Reshaping a small helical binder against TerB

The starting design was a 67-residue minibinder, modelled with its two helices lying against a mostly helical face of the tellurite resistance protein TerB from Bacteroidota. All structures and binding outcomes here were computed, and none was measured.

The target sequence: MTDKEKLYETLGELMFAVAMADGMIQDAEMKTMHQILDRHPWASTIRWSFDYERAKQSSVEENYQKAIAVCHRHGPAPEYHEFIDVMQKIAEANGTVAPEEAHLIQSFSHDLTERFRRDLERFL

The starting binder sequence: MSKRSLKEQLELLEEILDIAEKKLKKLIESDEDGDDDDEESSIERFRKSHLKQLIAFLKAMLKLFKQ

Modelled complex:
Amino acid sequence: MTDKEKLYETLGELMFAVAMADGMIQDAEMKTMHQILDRHPWASTIRWSFDYERAKQSSVEENYQKAIAVCHRHGPAPEYHEFIDVMQKIAEANGTVAPEEAHLIQSFSHDLTERFRRDLERFL
Amino acid sequence: MSKRSLKEQLELLEEILDIAEKKLKKLIESDEDGDDDDEESSIERFRKSHLKQLIAFLKAMLKLFKQ
């Protein structure tokens, strides 16, 4: 599995986590996900990952922790901006962003920034 | 998670970006000076690649939060 394929597998996990953040995946969120994946170069990887976590009935926290660990191990990547944008779009699908969804997106952005700041101080 | 104003987040991102850009410039200048006998070249390539990716990420995040 390529590093880029692993990152987009991770995007599927993040999309599941934000969609499930308030306890259920709503039709508007599924519709938004389909719109995001339309013509996406990694759509099959992302969709497979999302569907796997949904079928497994994974928890939001489990998906978040798994995803952030992959991103920390990979290091900085421009794809993370896309990931945050995708998470925001799914969270906005119902009109307003629920507190749980906002917290998840903010945590992802903060955790990445803090880790990469620490890496910069220690290794780069 | 502690709350942080948008202004404070932007200042943090800009500070990290400045540090990362300076480090990358230093690494590039070291190569240009003709020090090609480089026993740590794989580490140096890793550092350059990581710094380039970090700079790209920080610039993208700054763009996102300023809109």

The binder's first helix lay along the target's Arg117, Leu120 and Leu124. Its second ran from the target's Leu124 past Pro76 and Phe116 to Tyr80, His81 and Ile84. A script chose the substitutions, applying them each round to the best design so far, which I'll call the reference.

We began with K23F/F65I. The binder's Lys23, in the first helix, rested against the target's Leu120 and Leu124 and hydrogen-bonded to the Leu124 backbone, while Phe65, in the second, grazed the target's Ser109. The variant was predicted to bind less strongly, and it could not be placed reliably on the target. Phenylalanine cannot make lysine's hydrogen bond, but either substitution could have been responsible.

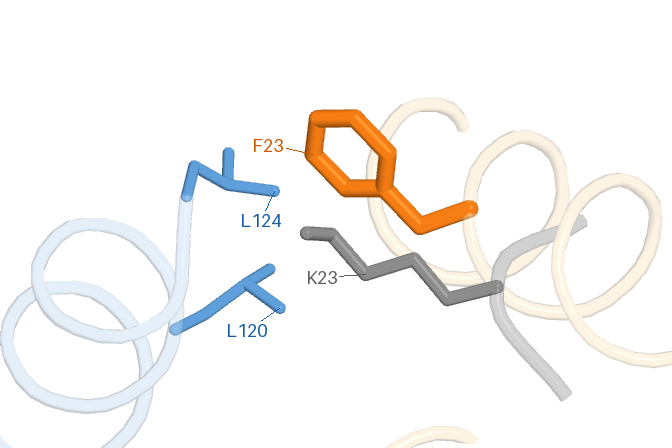
K23F near the target's Leu120 and Leu124, with the old side chain in gray, the new one in orange and target residues in blue. These views use one predicted model apiece and draw its polar contacts as dashes; the discussion ignores those that don't recur across predictions.

Round two tried L51K/A56D in the second helix, where Leu51 leaned on the target's Leu124 and Ala56 brushed its Pro78. As modelled, the pair left the binder holding the target less tightly. No dependable pose emerged, perhaps because one or both new charges sat poorly beside nonpolar residues.

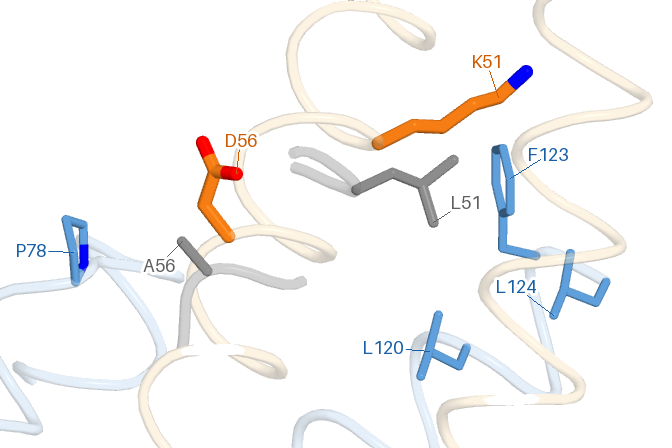
L51K/A56D with the target's Pro78, Leu120, Phe123 and Leu124.

Next came L13F, at a first-helix leucine that only just reached the target's Thr113. The binder bearing it was predicted to perform about like the reference. The ring made fuller contact with Thr113, apparently to little benefit, and was not kept.

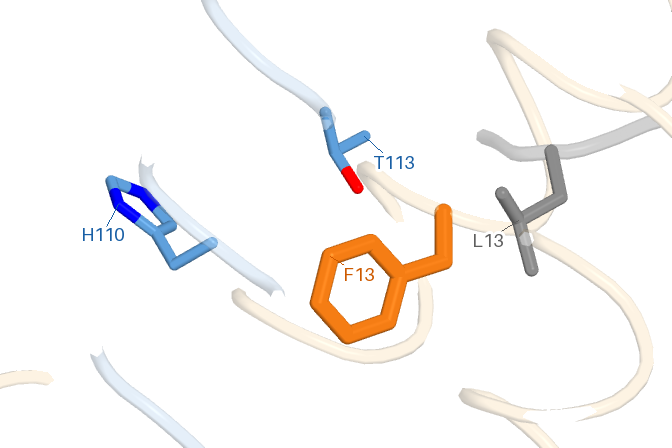
L13F beside the target's His110 and Thr113.

K23M returned to the lysine that met the target's Leu120 and Leu124. This variant was expected to bind less strongly, and its placement was uncertain. Methionine is similarly long and flexible but lacks the charged, hydrogen-bonding tip, which suggests that the tip mattered.

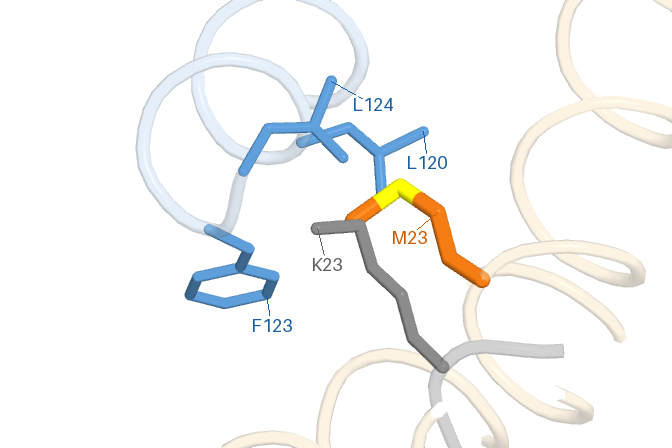
K23M near the target's Leu120, Phe123 and Leu124.

L54E replaced a second-helix leucine nestled among the target's Pro76, Phe116 and Leu120. It was predicted to leave the binder gripping less tightly. The model found no convincing pose, plausibly because burying a carboxylate among those nonpolar groups costs it its water with nothing in return.

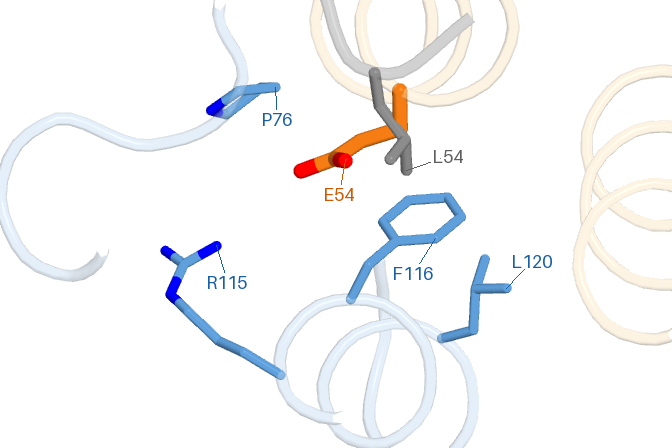
L54E with the target's Pro76, Arg115, Phe116 and Leu120.

Round six made L51E, again at the leucine touching the target's Leu124. The binder bearing it underperformed the reference in the prediction and had no reliable pose. Variants with either charge here had now fared worse, so the position seemed to need a hydrophobic side chain.

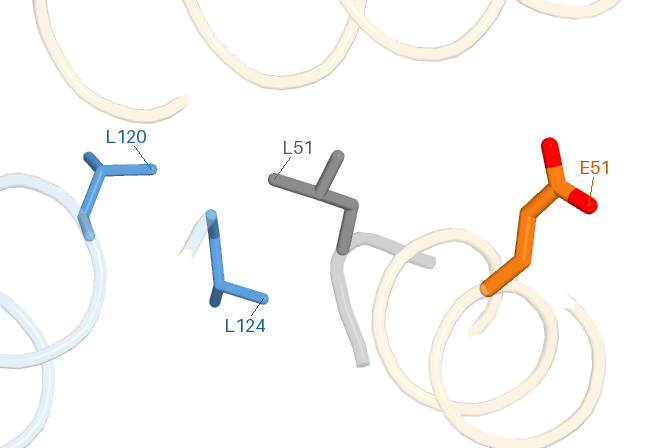
L51E laid onto the earlier design's pose, with the target's Leu120 and Leu124.

Then came K22R/Q53N. Lys22, in the first helix, had no lasting contact with the target, and Gln53, in the second, lay against the target's Pro76. The variant was predicted to bind more strongly, and it became the reference. Asn53 hydrogen-bonded to the Pro76 backbone and touched both Pro76 and Pro78, while Arg22 stayed clear and Lys23 lost its hydrogen bond in this model. The shorter amide may have suited the target's loop, though it was never tested alone.

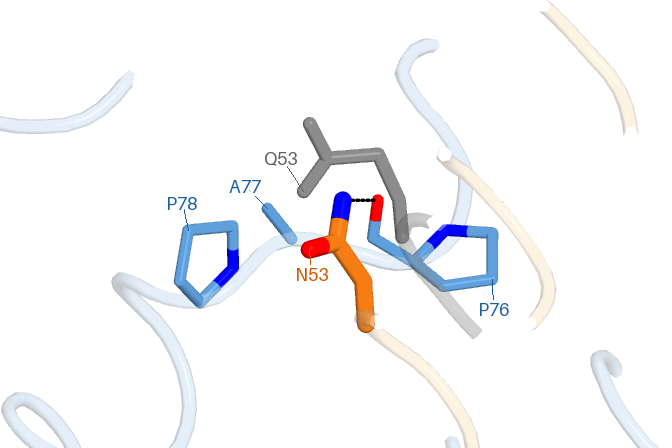
Q53N beside the target's Pro76, Ala77 and Pro78.

In I16A/A56E, the first-helix Ile16 had been resting on the target's Arg117, and Ala56 had no consistent partner. The pair left predicted binding about as tight as before. Ala16 still reached Arg117, and Glu56 found no partner. Elsewhere, the binder's Arg4 formed a salt bridge with the target's Glu114, Leu13 met Thr113, and the Lys23 hydrogen bond returned. Position 16 apparently needed little bulk, but neither substitution was kept.

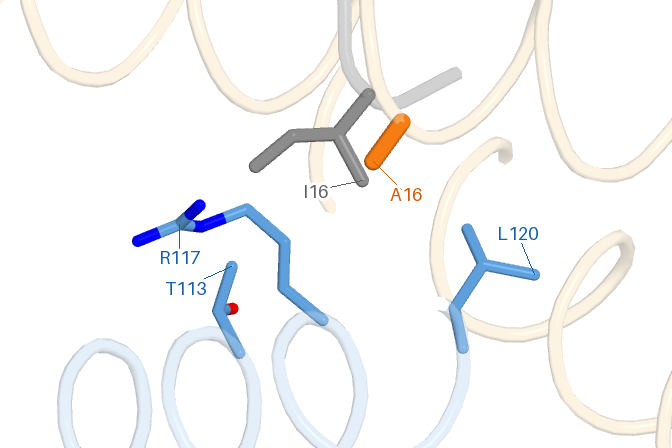
I16A with the target's Thr113, Arg117 and Leu120.

H50Y/F57Y changed two rings in the second helix. His50 touched the target's Pro76 and Leu124, and Phe57 sat against its Tyr80, Leu112 and Phe116. The binder bearing both was predicted to outperform the reference, and replaced it. The tyrosines kept those contacts and added hydrogen bonds, Tyr50 to the target's Asp119, and Tyr57 to Thr113 and the Ser109 backbone. The binder's Leu64 also reached Ile84, while Arg47 lost its bond to the Leu124 backbone. Hydroxyls anchoring already well-seated rings could explain the gain.

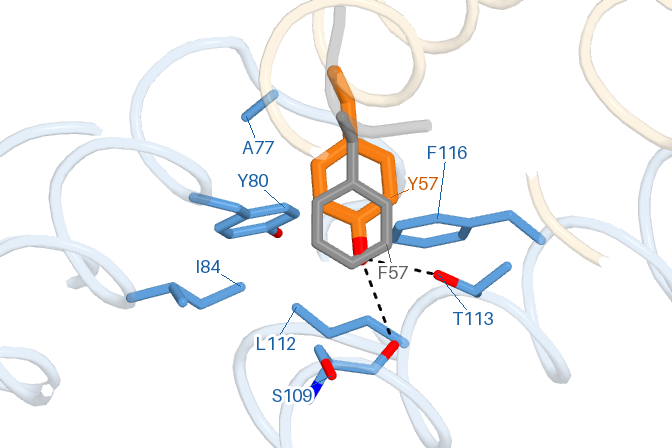
F57Y among the target's Ala77, Tyr80, Ile84, Ser109, Leu112, Thr113 and Phe116.

Round ten combined R4H/Y57F. Arg4, in the binder's opening loop, had no regular partner, whereas Tyr57 bonded to the target's Ser109 and Thr113. The variant was computed to bind less strongly. Phe57 kept the nonpolar contacts but lost the hydrogen bonds, and His4 stayed unengaged. That pointed to the hydroxyl, without excluding a cost at position 4.

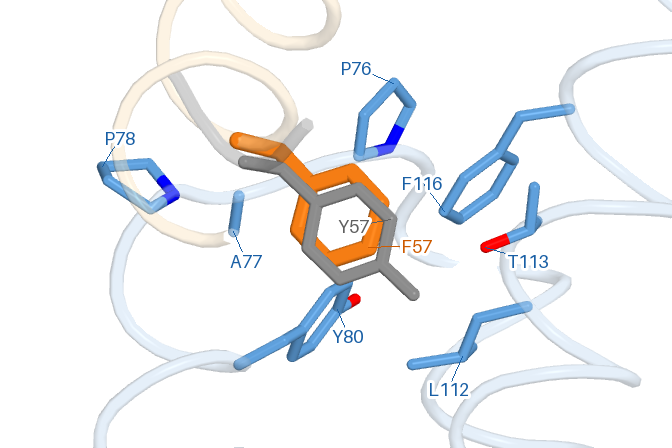
Y57F with the target's Pro76, Ala77, Pro78, Tyr80, Leu112, Thr113 and Phe116.

Y57K changed that same tyrosine, whose ring lay against the target's Tyr80, Leu112 and Phe116. As modelled, it left the binder holding on far less tightly. No trustworthy pose remained, presumably because lysine removed the ring and brought a charge into a largely hydrophobic pocket.

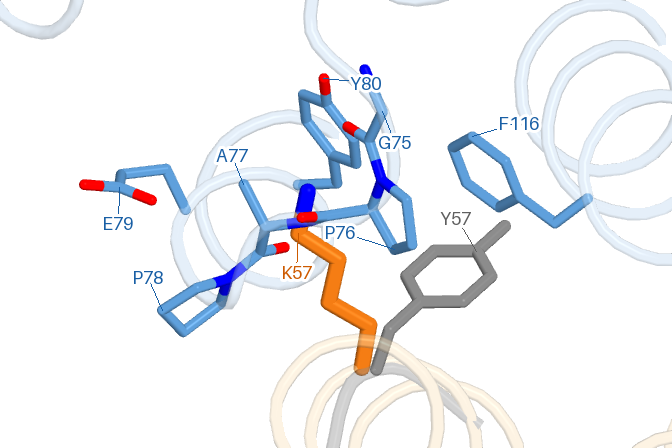
Y57K laid onto the earlier design's pose, with the target's Gly75, Pro76, Ala77, Pro78, Glu79, Tyr80 and Phe116.

K23Y/R47I altered one residue in each helix. Both had touched the target's Leu124, with Lys23 bonded to its backbone. The binder bearing them was predicted to perform much like the reference, which stayed in place. Tyr23 bonded to the target's Phe123 backbone instead, and the binder's Ile47 and Phe46 met Phe123 too. These contacts may have made up for those given up.

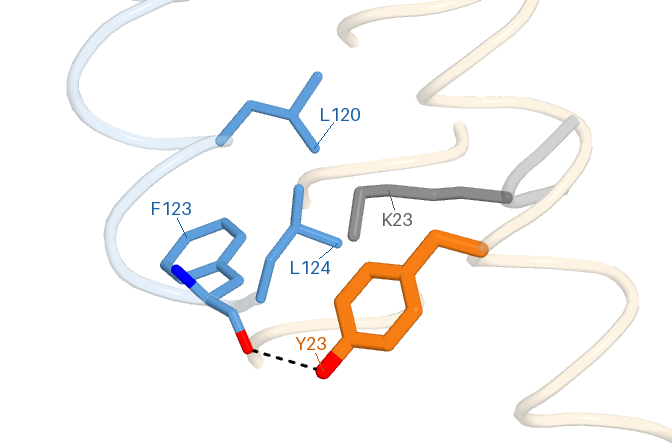
K23Y near the target's Leu120, Phe123 and Leu124.

R47M/Y57L replaced the arginine beside the target's Leu124 and the tyrosine bonded to its Ser109 and Thr113. The variant was predicted to bind less strongly. Met47 still met Leu124, and Leu57 touched Tyr80, His81 and Phe116 but made no hydrogen bonds. The binder's Met61 gained contact with Ser109 and Thr113, while Tyr50 let go of Asp119. Hydrophobicity alone seemed insufficient at 57, although Met47 may have contributed.

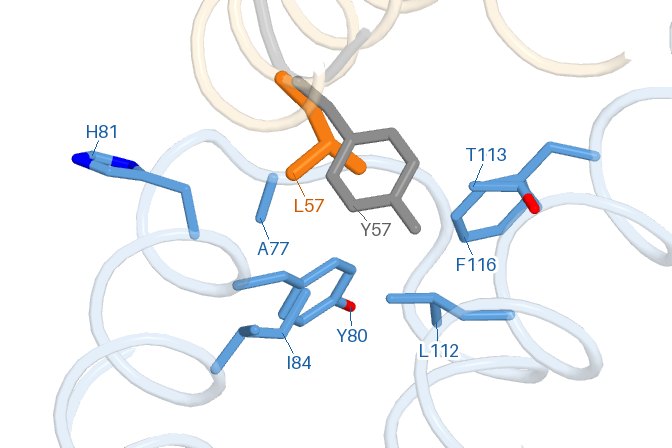
Y57L among the target's Ala77, Tyr80, His81, Ile84, Leu112, Thr113 and Phe116.

Round fourteen tried K23R/A60L, at the lysine bonded to the target's Leu124 and a second-helix alanine against its His81. The pair was expected to leave the binder attached about as tightly. Arg23 bonded to the backbones of Leu120 and Leu124, and Leu60 reached Pro78 as well as His81, but Leu54 lost touch with Leu120. Arginine appeared able to do lysine's job, though neither substitution was carried forward.

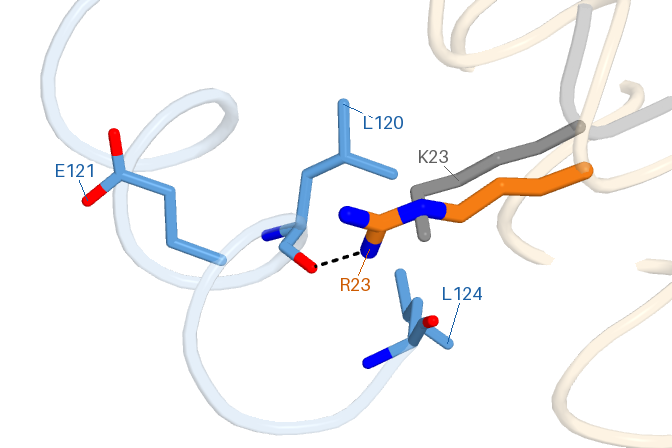
K23R with the target's Leu120, Glu121 and Leu124.

K23A trimmed the same lysine, which lay along the target's Leu120 and Leu124. The binder bearing it was predicted to underperform the reference. Ala23 scarcely reached Leu124. The binder's Tyr50 traded its bond to Asp119 for one to the Phe116 backbone, and Phe46 met Phe123. Taken together, the variants at 23 suggested a need for both reach and a hydrogen-bond donor.

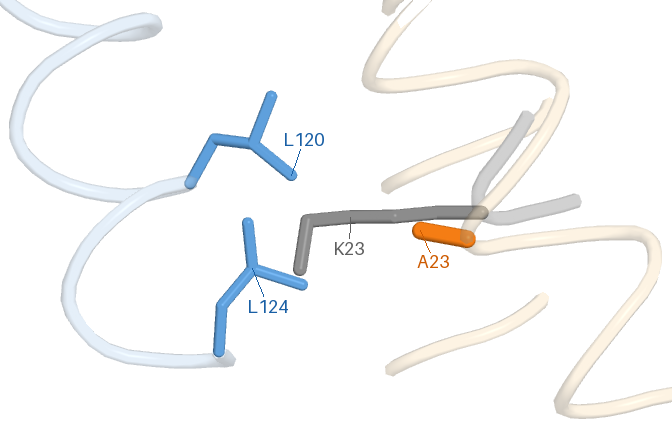
K23A beside the target's Leu120 and Leu124.

Q9T changed a glutamine early in the first helix that hydrogen-bonded to the target's Ser109. The variant was predicted to bind more strongly, and it became the reference. Thr9 touched and hydrogen-bonded to the target's Gln106 and His110. The binder's Met1 gained contacts with Tyr64 and His103 and bonded through its backbone to Glu61, while Tyr50 eased away from Asp119. The shorter polar side chain may have let this end of the binder settle closer.

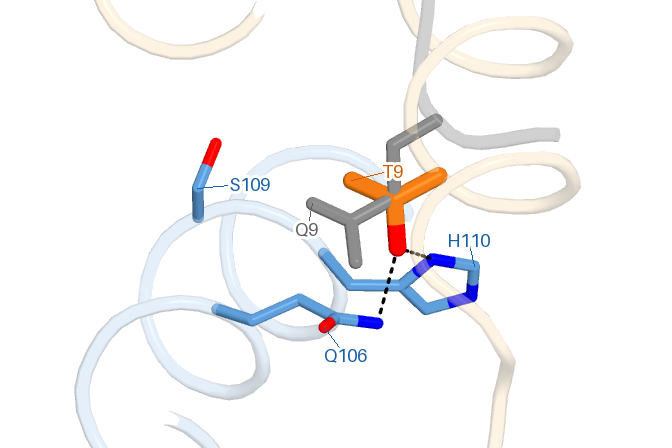
Q9T with the target's Gln106, Ser109 and His110.

L54A shortened the leucine lying among the target's Pro76, Phe116 and Leu120. As modelled, it left the binder holding less tightly. Ala54 no longer reached Leu120, and despite some new contacts elsewhere, the binder's Ser2, Thr9 and Tyr57 lost hydrogen bonds. Alongside the glutamate result, this implied that the hollow needed filling with nonpolar bulk.

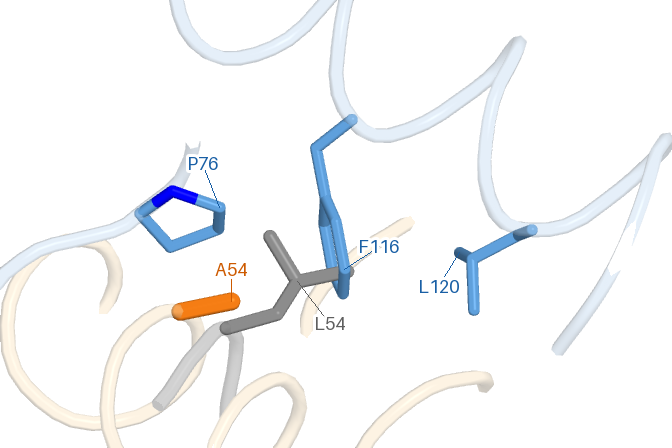
L54A among the target's Pro76, Phe116 and Leu120.

I16V shortened the isoleucine that now touched the target's Thr113 and Arg117. The binder bearing it was predicted to outperform the reference, and took its place. Valine had the same partners, so the contacts did not explain the gain.

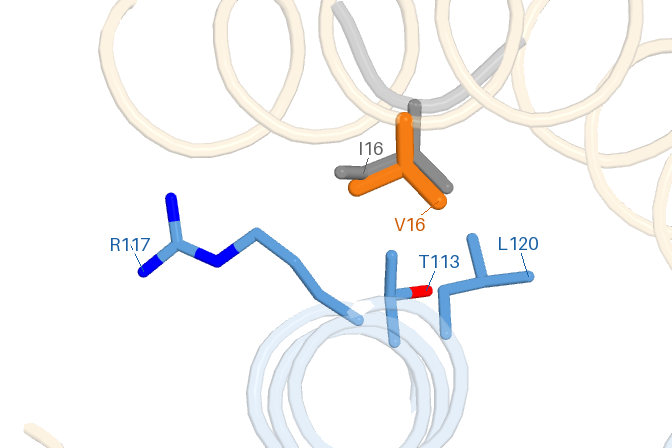
I16V with the target's Thr113, Arg117 and Leu120.

That design was the best overall. It carried Q9T/I16V/K22R/H50Y/Q53N/F57Y and was predicted to bind far better than the start, with a confidently modelled interface.

The final binder sequence: MSKRSLKETLELLEEVLDIAERKLKKLIESDEDGDDDDEESSIERFRKSYLKNLIAYLKAMLKLFKQ

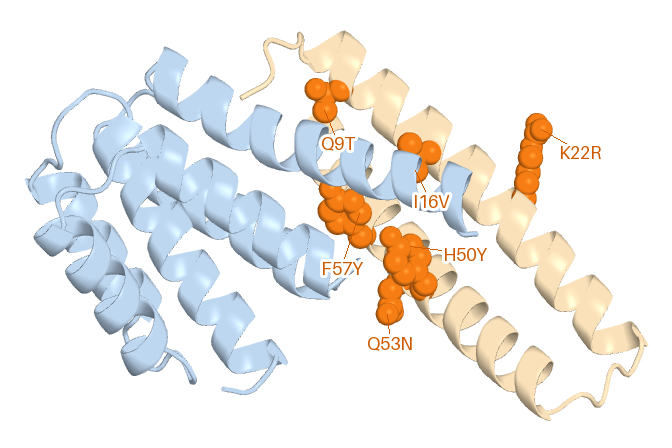
The final complex, with the target in pale blue, the binder in pale orange and side chains that differ from the start as orange spheres.

So what does this target want? The predictions favor a hydrophobic core held by hydrogen bonds at its edges. On the binder, that means tyrosine at 57, its ring against the target's Tyr80 and Phe116 and its hydroxyl toward Ser109 and Thr113, with leucine at 54 and 51. Position 23 suits a long donor, such as lysine, that reaches the backbone around the target's Leu124. Threonine is favored at 9, facing Gln106 and His110, and valine at 16, facing Thr113 and Arg117. Tyr50 and Asn53 fit beside the target's Pro76, though each arrived with another substitution and their final contacts were not hydrogen bonds. The predictions argue against charges at 51, 54 and 57, shrinking Leu54, losing the Tyr57 hydroxyl, and purely nonpolar side chains at 23.